Client: The target is bacterial ribosomal RNA large subunit methyltransferase H: MLKITILAVGKLKKEYYKKAFDEYLKMIAPYASVKIEELAPEPFYDNSDKEKIKEKESLKIIKYLDKFPQTKVIVLDEGGKEFQSKMFSQFLFKNETEHIIFVIGGTLGFGREIFNYKNAIRISLSQMTFPHEMVRVILVEQIYRTIAINKNKSYHY

The starting binder is: GDSEEDAAAFAAIMESMIDAAKKGNPDEEDKEELKELFRLLFRNAAARNGDDPDVVEEARKFYERVERELDDS

Co-folded model of the target and the binder:
């Protein structure tokens, strides 16, 4: 069974995002094992060095990723290559992928360390900037729709 | 088929989000954020189905209903 890890900095706080996220997870569950890993965000205040905060958060992410050196890593970043559903199909189903880690950053985004991480593919889910909690909902919606398309593709061919 | 399953799943999620939002006493920023998310999800559904007219029309009707329900909150 395909294993999906969603590695995110911070937690879902708004109930409507939690509800949507949980419902999509239920619909994914027959087809894939989904694990949610939430890393504590770095606290920052007025006059905090934002670049240092982004660096610290990215190093926490890299520390987690280093435990899985052979795993495909997809970094969701607004500056990444624009993504379409058929690319998710290739990520999830091509080459007998066993485990994928999707990475969602904190509110400040990523430090440069994550962009140089080996085996990471950098992707934008949309040309528009979204709140980080919304990105989680969009991600699981895209995962579910990709699974549904792949399932129905068998019926079309 | 897949458009019927997709539409039913989508509708269930949208109802759950609307119900949760109404219970959370959303402010205007929350309402606008939700409308934008729904608009994106509807657009993605239409594009994924090759802009099938039935999918597009169903999504439009759902979005209009969502706007009314959030505006009434």
């Amino acid at each position: 069974m395909l294993k999906i890890t969603i590695l995110a900095v911070g937690k879902l706080k708004k109930e409507y995002y939690k509800k949507a996220f949980d419902e999509y997870l239920k619909m994914i569950a027959p087809y894939a094992s989904v694990k949610i890993e939430e890393l504590a965000p770095e606290p920052f205040y007025d006059n905090s060095d934002k670049e240092k905060i982004k660096e610290k958060e990215s190093l926490k992410i890299i520390k987690y990723l280093d435990k899985f050196p052979q795993t495909k890593v997809i970094v969701l970043d607004e500056g990444g290559k624009e993504f379409q559903s058929k690319m998710f199909s290739q990520f999830l189903f091509k080459n007998e992928t066993e485990h994928i880690i999707f990475v969602i950053g904190g509110t400040l985004g990523f430090g440069r360390e994550i962009f140089n991480y080996k085996n990471a593919i950098r992707i934008s889910l949309s040309q528009m900037t979204f709140p980080h909690e919304m990105v989680r909902v969009i991600l699981v919606e895209q995962i579910y729709r990709t699974i549904a398309i792949n399932k129905n593709k068998s019926y079309h061919y | 088929g897949d458009s019927e399953e997709d539409a039913a799943a989508f509708a269930a999620i949208m109802e759950s989000m609307i119900d949760a939002a109404k219970k959370g006493n959303p402010d205007e920023e929350d309402k606008e954020e939700l409308k934008e998310l729904f608009r994106l999800l509807f657009r993605n559904a239409a594009a994924r189905n090759g802009d099938d007219p039935d999918v597009v029309e169903e999504a439009r009707k759902f979005y209009e209903r969502v706007e009314r329900e959030l505006d009434d909150s």

Where do they meet?

Consultant: The binder's first helix lies along target Tyr16, Ala20, Glu23, Tyr24 and Met27. Its second crosses a hydrophobic patch at target Phe130, Met134 and Ile138, then reaches the polar Glu141, Gln142 and Arg145. All structures and outcomes here come from computation, with nothing measured. Each mutant is compared with the running best, initially the starting binder, and mutations always refer to the binder.

Client: What does A20R/E33K do?

Consultant: Binder Ala20 sits against target Glu15, Tyr16 and Lys19, while Glu33 forms a salt bridge with target Lys14 and a hydrogen bond with Tyr17. The pair is computed to be unfavorable, with no reliable pose. Added positive charge near the target's lysines may be responsible.

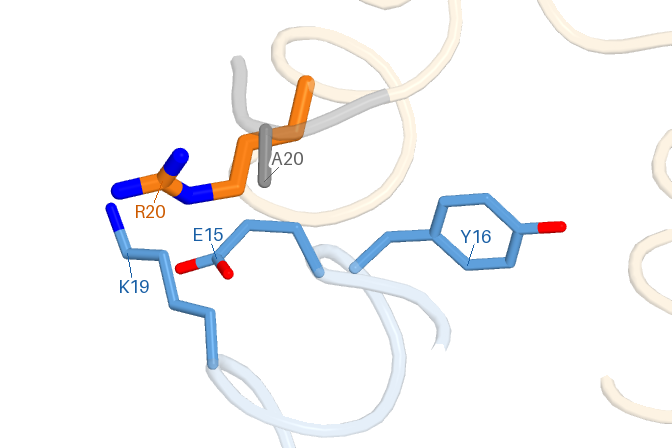
A20R beside target Glu15, Tyr16 and Lys19, with the old side chain gray, the new one orange and target residues blue. Here and below, any dashes link polar atoms that lie close in one sampled model; the description keeps to bonds found in a majority of the models.

Client: And D6E/E36Q?

Consultant: Binder Asp6 grazes target Tyr144, and Glu36 grazes target Met128. This is a predicted gain and becomes the running best. The longer Glu6 reaches target Arg145 for a salt bridge, while Gln36 hydrogen-bonds to the target's Thr129 backbone and meets Met134. An uncharged amide may suit that hydrophobic patch, though either mutation could account for the gain.

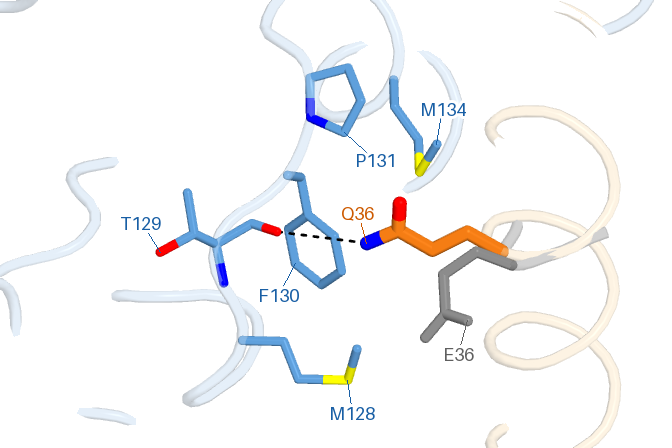
E36Q with target Met128, Thr129, Phe130 and Met134.

Client: How about E33D/N44S/A45L?

Consultant: Binder Glu33 contacts target Tyr17 and Pro131, Asn44 hydrogen-bonds to target Glu141, and Ala45 skims target Arg145. Computed binding goes up, so all three are kept. Asp33 retains only the proline contact, Ser44 preserves the hydrogen bond, and Leu45 finds no steady partner. Binder Gln36 gains target Phe130, but Glu6 loses its salt bridge, so the contacts offer no clear explanation.

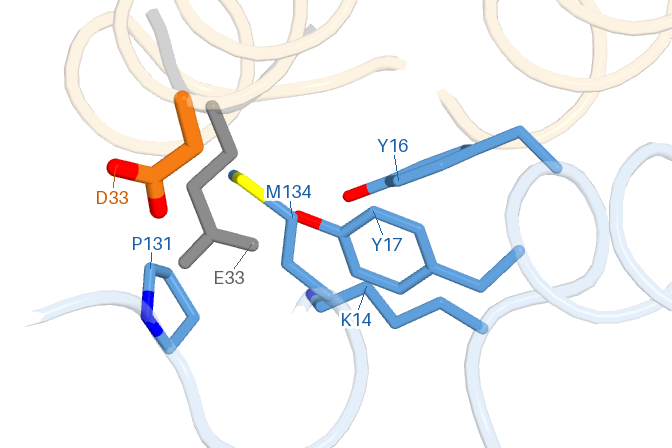
E33D with target Lys14, Tyr17 and Pro131.

Client: What happens with D30E/R48F?

Consultant: Binder Asp30 pairs with target Lys14, and Arg48 lies against target Arg145 and Ile149. The mutant is predicted to be neutral, leaving the running best unchanged. Glu30 keeps the salt bridge and Phe48 touches target Arg145, perhaps just exchanging similar contacts.

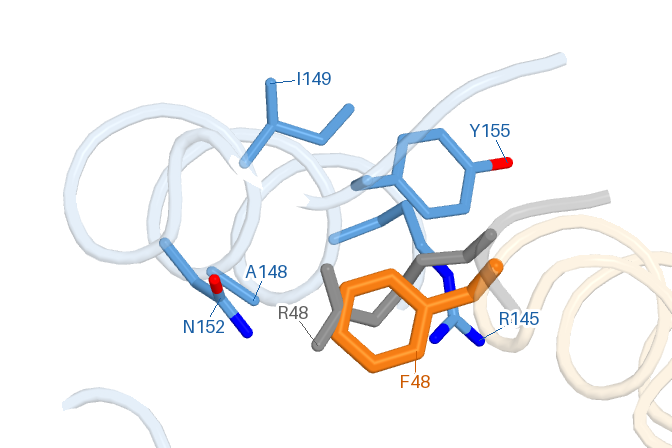
R48F near target Arg145 and Ile149.

Client: And I13Y/D33V?

Consultant: Binder Ile13 nestles among target Ala20, Glu23, Tyr24 and Met27, and Asp33 touches target Pro131. The result is a large predicted loss, without a dependable pose. Tyrosine may be too bulky for the isoleucine's niche, though the valine could contribute.

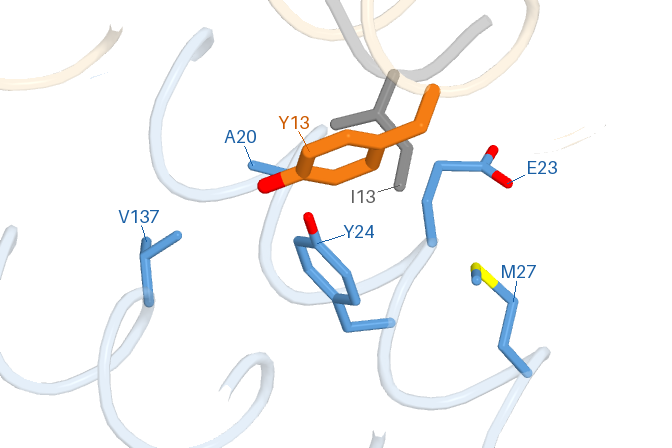
I13Y laid onto the earlier design's pose, with target Ala20, Glu23, Tyr24 and Met27.

Client: What about L34F/A47E?

Consultant: Binder Leu34 rests on target Tyr16, and Ala47 brushes target Arg145. This scores far below the running best. Phe34 keeps the tyrosine contact and Glu47 gains a salt bridge to target Arg145, but binder Ala9 loses target Met27 and Ile13 loses target Ala20. The larger side chains may displace the first helix.

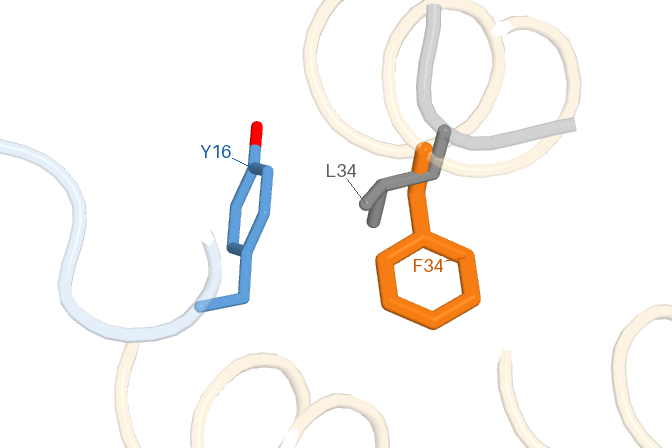
L34F beside target Tyr16.

Client: How does A21R/Q36A/S44A fare?

Consultant: Binder Ala21 touches target Tyr16, Gln36 meets target Phe130, and Ser44 hydrogen-bonds to target Glu141. Computed binding goes down sharply, and the pose is uncertain. Arginine may crowd the tyrosine while the alanines give up useful contacts, but these effects cannot be separated.

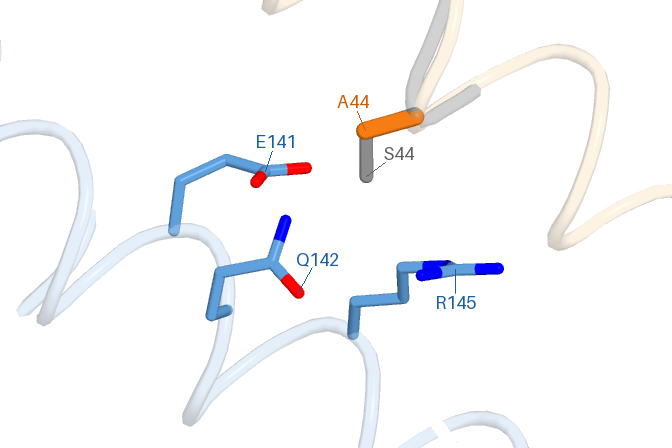
S44A laid onto the earlier design's pose, near target Glu141, Gln142 and Arg145.

Client: And M17S/L37W?

Consultant: Binder Met17 covers target Ala20, and Leu37 fits among target Tyr17, Met134 and Val137. The pair is predicted to be strongly deleterious, with no trustworthy pose. Serine probably leaves a hydrophobic gap, and tryptophan may overfill the leucine's space.

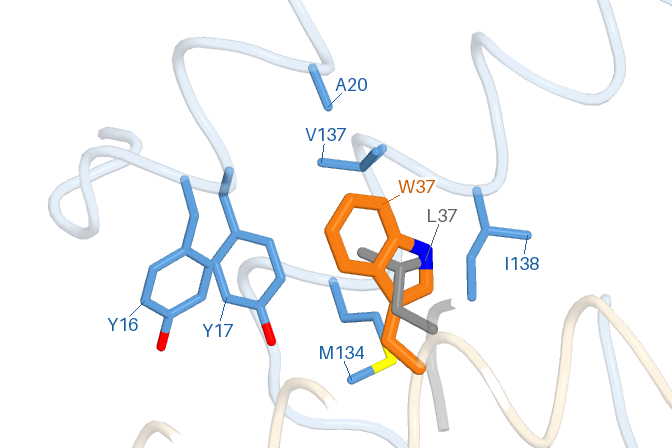
L37W among target Tyr17, Met134, Val137 and Ile138.

Client: What does A12K/G24A do?

Consultant: Neither binder Ala12 nor Gly24 contacts the target consistently. The mutant scores above the running best and replaces it. Lys12 forms a salt bridge with target Glu23, and Ala24 puts a methyl group against target Tyr16. Both plausibly extend the interface, and alanine also suits a helix better than glycine does.

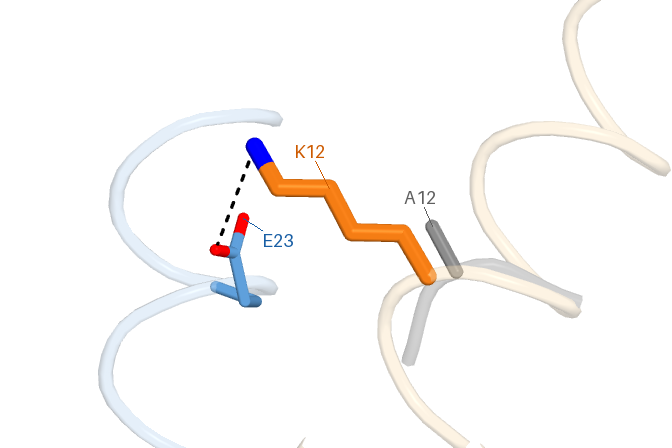
A12K beside target Glu23.

Client: How about P26L/D33K?

Consultant: Binder Pro26, in a loop, grazes target Tyr16, and Asp33 touches target Pro131. Computed binding is about level, so neither is kept. Leu26 settles against the tyrosine and Lys33 still meets the proline. Charge at binder position 33 seems to matter little here, which points toward Arg20 in the earlier A20R/E33K, although the backgrounds differ.

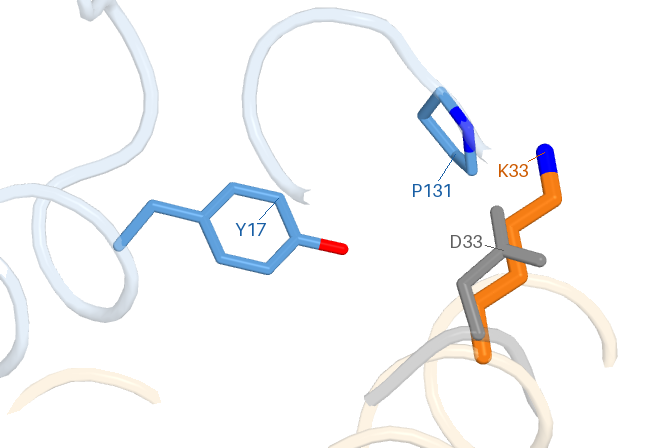
D33K with target Tyr17 and Pro131.

Client: And A9L/I13F/L41W?

Consultant: Binder Ala9 touches target Met27, Ile13 meets target Ala20, Glu23 and Tyr24, and Leu41 lies against target Glu141. The combination is computed to be highly unfavorable, and no convincing pose emerges. All three add bulk, so crowding is likely, and a ring at binder position 13 is again a suspect.

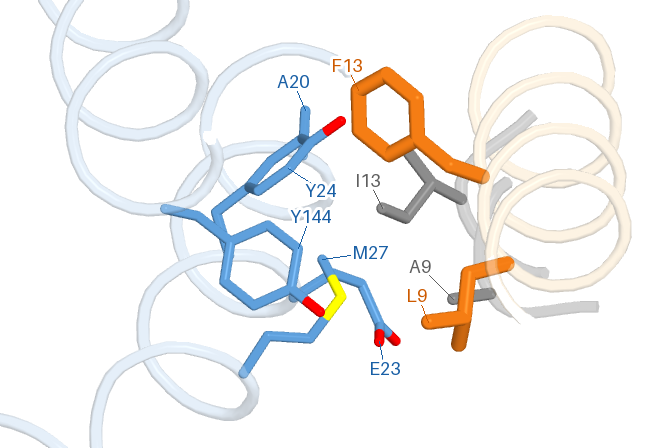
I13F and A9L with target Ala20, Glu23, Tyr24 and Met27.

Client: What about D2N/K12Q?

Consultant: Binder Asp2 skims target Asn152, and Lys12 pairs with target Glu23. This is a predicted loss. Asn2 picks up target Tyr155, but Gln12 has no lasting contact, suggesting that the salt bridge is worth more than the new contact at the binder's tip.

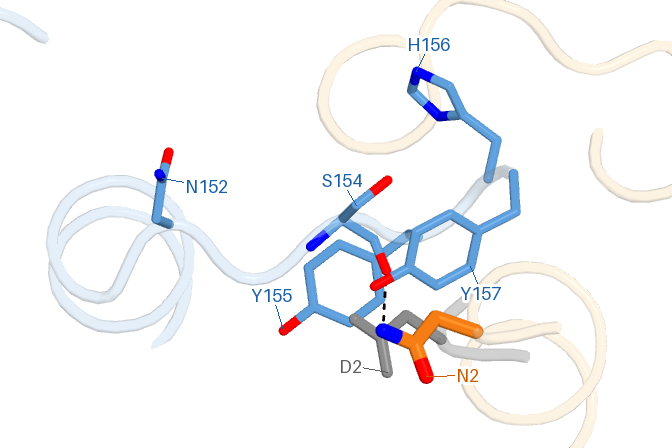
D2N near target Asn152 and Tyr155.

Client: What happens with K12P/L40Y/L41F?

Consultant: Binder Lys12 has that salt bridge, Leu40 touches target Phe130 and Ile138, and Leu41 meets target Glu141. The mutant scores below the running best. Tyr40 adds target Ser126 and a hydrogen bond to Gln142, and Phe41 adds target Val137 and Ile138. However, Pro12 loses the salt bridge and may distort its helix, possibly outweighing those additions.

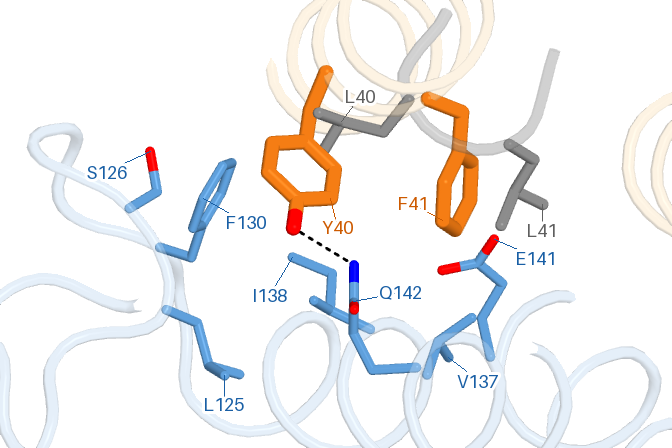
L40Y and L41F with target Ser126, Phe130, Val137, Ile138, Glu141 and Gln142.

Client: And D33G/L37F?

Consultant: Binder Asp33 touches target Pro131, and Leu37 contacts target Tyr17, Met134 and Val137. Computed binding goes down steeply. Gly33 hardly reaches the target, while Phe37 leaves target Tyr17 for Ile138 and Glu141, and binder Ser44 loses its hydrogen bond. The ring may shift the second helix, and glycine may loosen it.

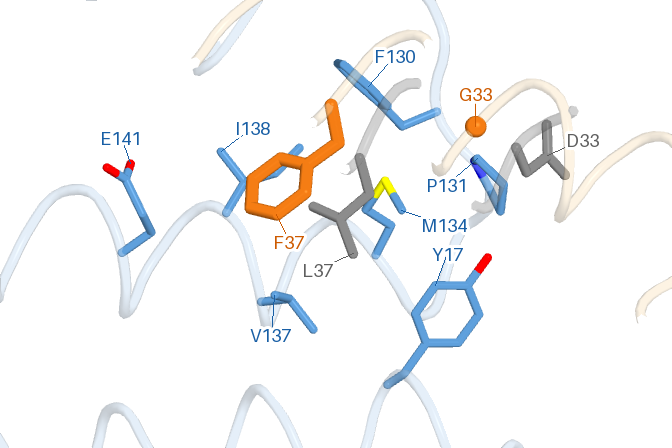
L37F and D33G with target Tyr17, Pro131, Met134, Ile138 and Glu141.

Client: How does M17L/L41Q fare?

Consultant: Binder Met17 spans target Tyr16 and Ala20, and Leu41 rests against target Glu141. The pair is a large predicted loss. Leu17 keeps the same partners and Gln41 adds a hydrogen bond to target Tyr24, yet binder Ile13, Ala20 and Gln36 each lose a contact. A branched side chain at 17 or a polar one at 41 may upset the surrounding fit.

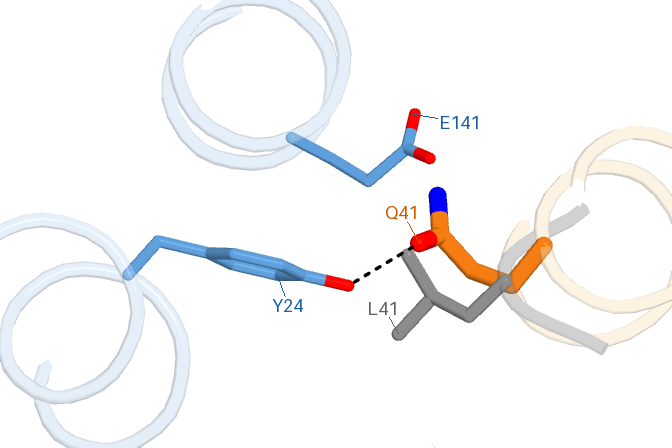
L41Q with target Tyr24 and Glu141.

Client: What about S16L/R48F/F62A?

Consultant: Binder Ser16 brushes target Lys19, Arg48 sits against the like-charged target Arg145, and Phe62, in the third helix, has no steady target contact. The set is predicted to be beneficial and becomes the running best. Leu16 meets target Glu23, Phe48 contacts target Ser85, Arg145 and Ile149, and Ala62 stays off the interface. Binder Ser44 also gains a hydrogen bond to target Gln142. Relief of charge repulsion may help, but R48F gave no predicted gain alongside D30E, so it cannot take sole credit.

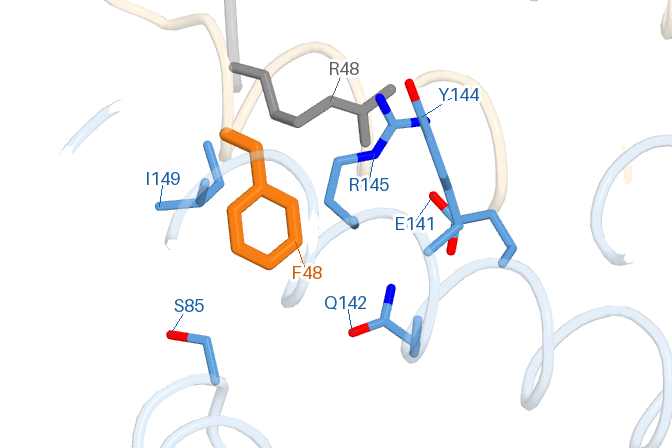
R48F with target Ser85, Arg145 and Ile149.

Client: And A20L/D30S/L40D?

Consultant: Binder Ala20 lies against target Glu15 and Tyr16, Asp30 grazes target Lys14 and Tyr16, and Leu40 touches target Phe130. This scores far below the running best and lacks a reliable pose. Leucine may not fit in the alanine's place, and aspartate probably suits the hydrophobic patch poorly.

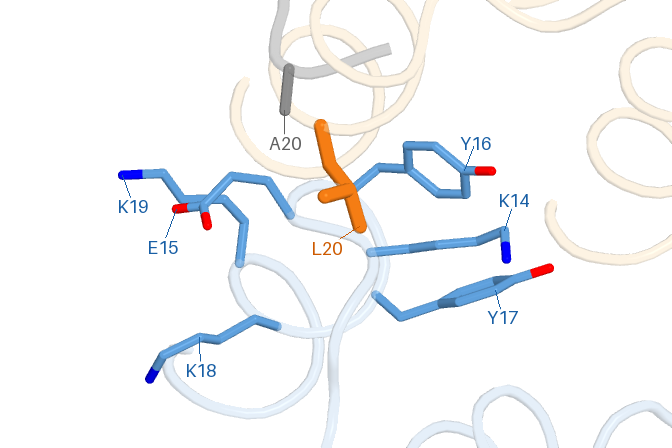
A20L laid onto the earlier design's pose, near target Glu15, Tyr16 and Lys19.

Client: What does I13V/D30E do?

Consultant: Binder Ile13 contacts target Ala20, Glu23, Tyr24 and Met27, while Asp30 only skims target Lys14 and Tyr16. Computed binding hardly moves, and the running best stays. Val13 loses target Met27 and Glu30 forms a salt bridge with target Lys14. The effects may cancel, or both may be small.

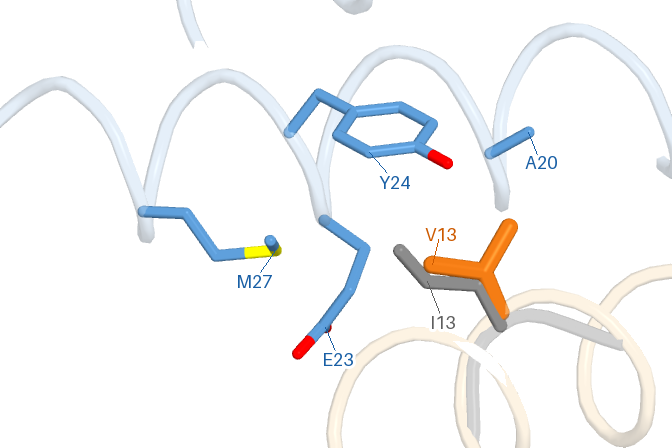
I13V with target Ala20, Glu23, Tyr24 and Met27.

Client: How about D2E/A9F/F42Y?

Consultant: Binder Ala9 touches target Met27, while Asp2 and Phe42 have no steady target partners. The mutant is predicted to be neutral and is not kept. Glu2 and Tyr42 stay off the interface, but Phe9 spreads across target Glu23, Tyr24, Met27 and Tyr144. There seems to be room for a ring here, though its extra contacts bring no predicted gain in this combination.

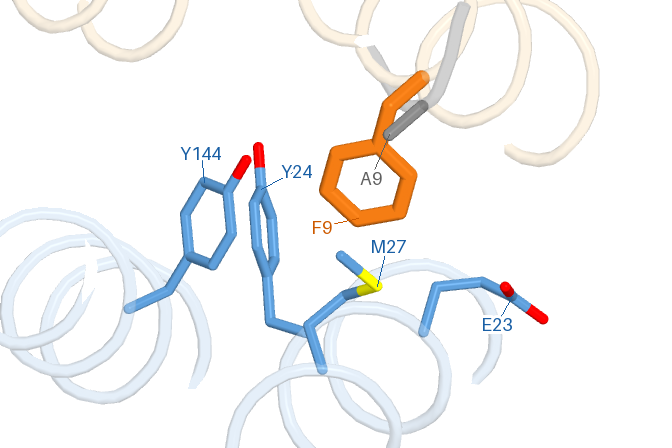
A9F with target Glu23, Tyr24, Met27 and Tyr144.

Client: Which design is best overall?

Consultant: The one carrying D6E/A12K/S16L/G24A/E33D/E36Q/N44S/A45L/R48F/F62A. It scores far above the start, with a confidently predicted interface in which binder Glu6 again pairs with target Arg145.

Its sequence is: GDSEEEAAAFAKIMELMIDAAKKANPDEEDKEDLKQLFRLLFRSLAAFNGDDPDVVEEARKAYERVERELDDS

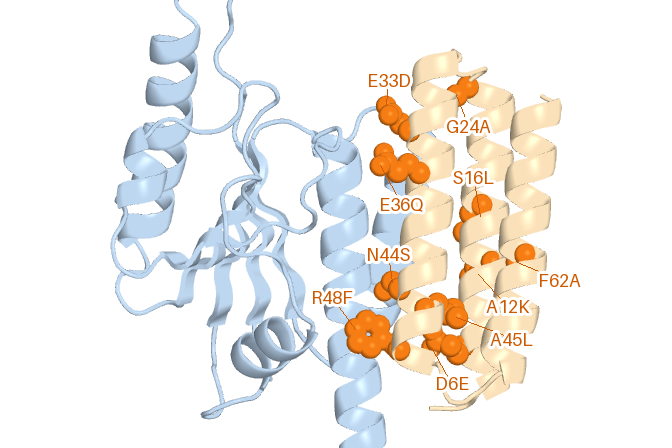
The whole final complex, with the target pale blue, the binder pale orange and side chains that differ from the start as orange spheres.

Client: So what does this target want from a binder?

Consultant: The predictions favor a snug hydrophobic center on two helices. That means isoleucine or valine at binder position 13 against target Ala20 and Tyr24, methionine at 17, and alanines at 20, 21 and 24 around target Tyr16. Leucines at binder positions 34, 37, 40 and 41 cover target Tyr16, the patch from Phe130 to Ile138, and Glu141.

Around that center, they favor binder Lys12 and Leu16 at target Glu23, Glu6 at target Arg145, Gln36 by target Phe130 and Met134, and Ser44 hydrogen-bonding to target Glu141 and Gln142. Binder Phe48 fits beside target Arg145 and Ile149.

They argue against aromatic rings at binder positions 13, 34 and 37, larger residues at 20 and 21, replacing Met17 or Leu41, an acid at 40, and giving up Lys12. Since mutations always come in groups, each preference is an inference, and in these predictions a new salt bridge or hydrogen bond does not rescue a mutant whose central fit is disturbed.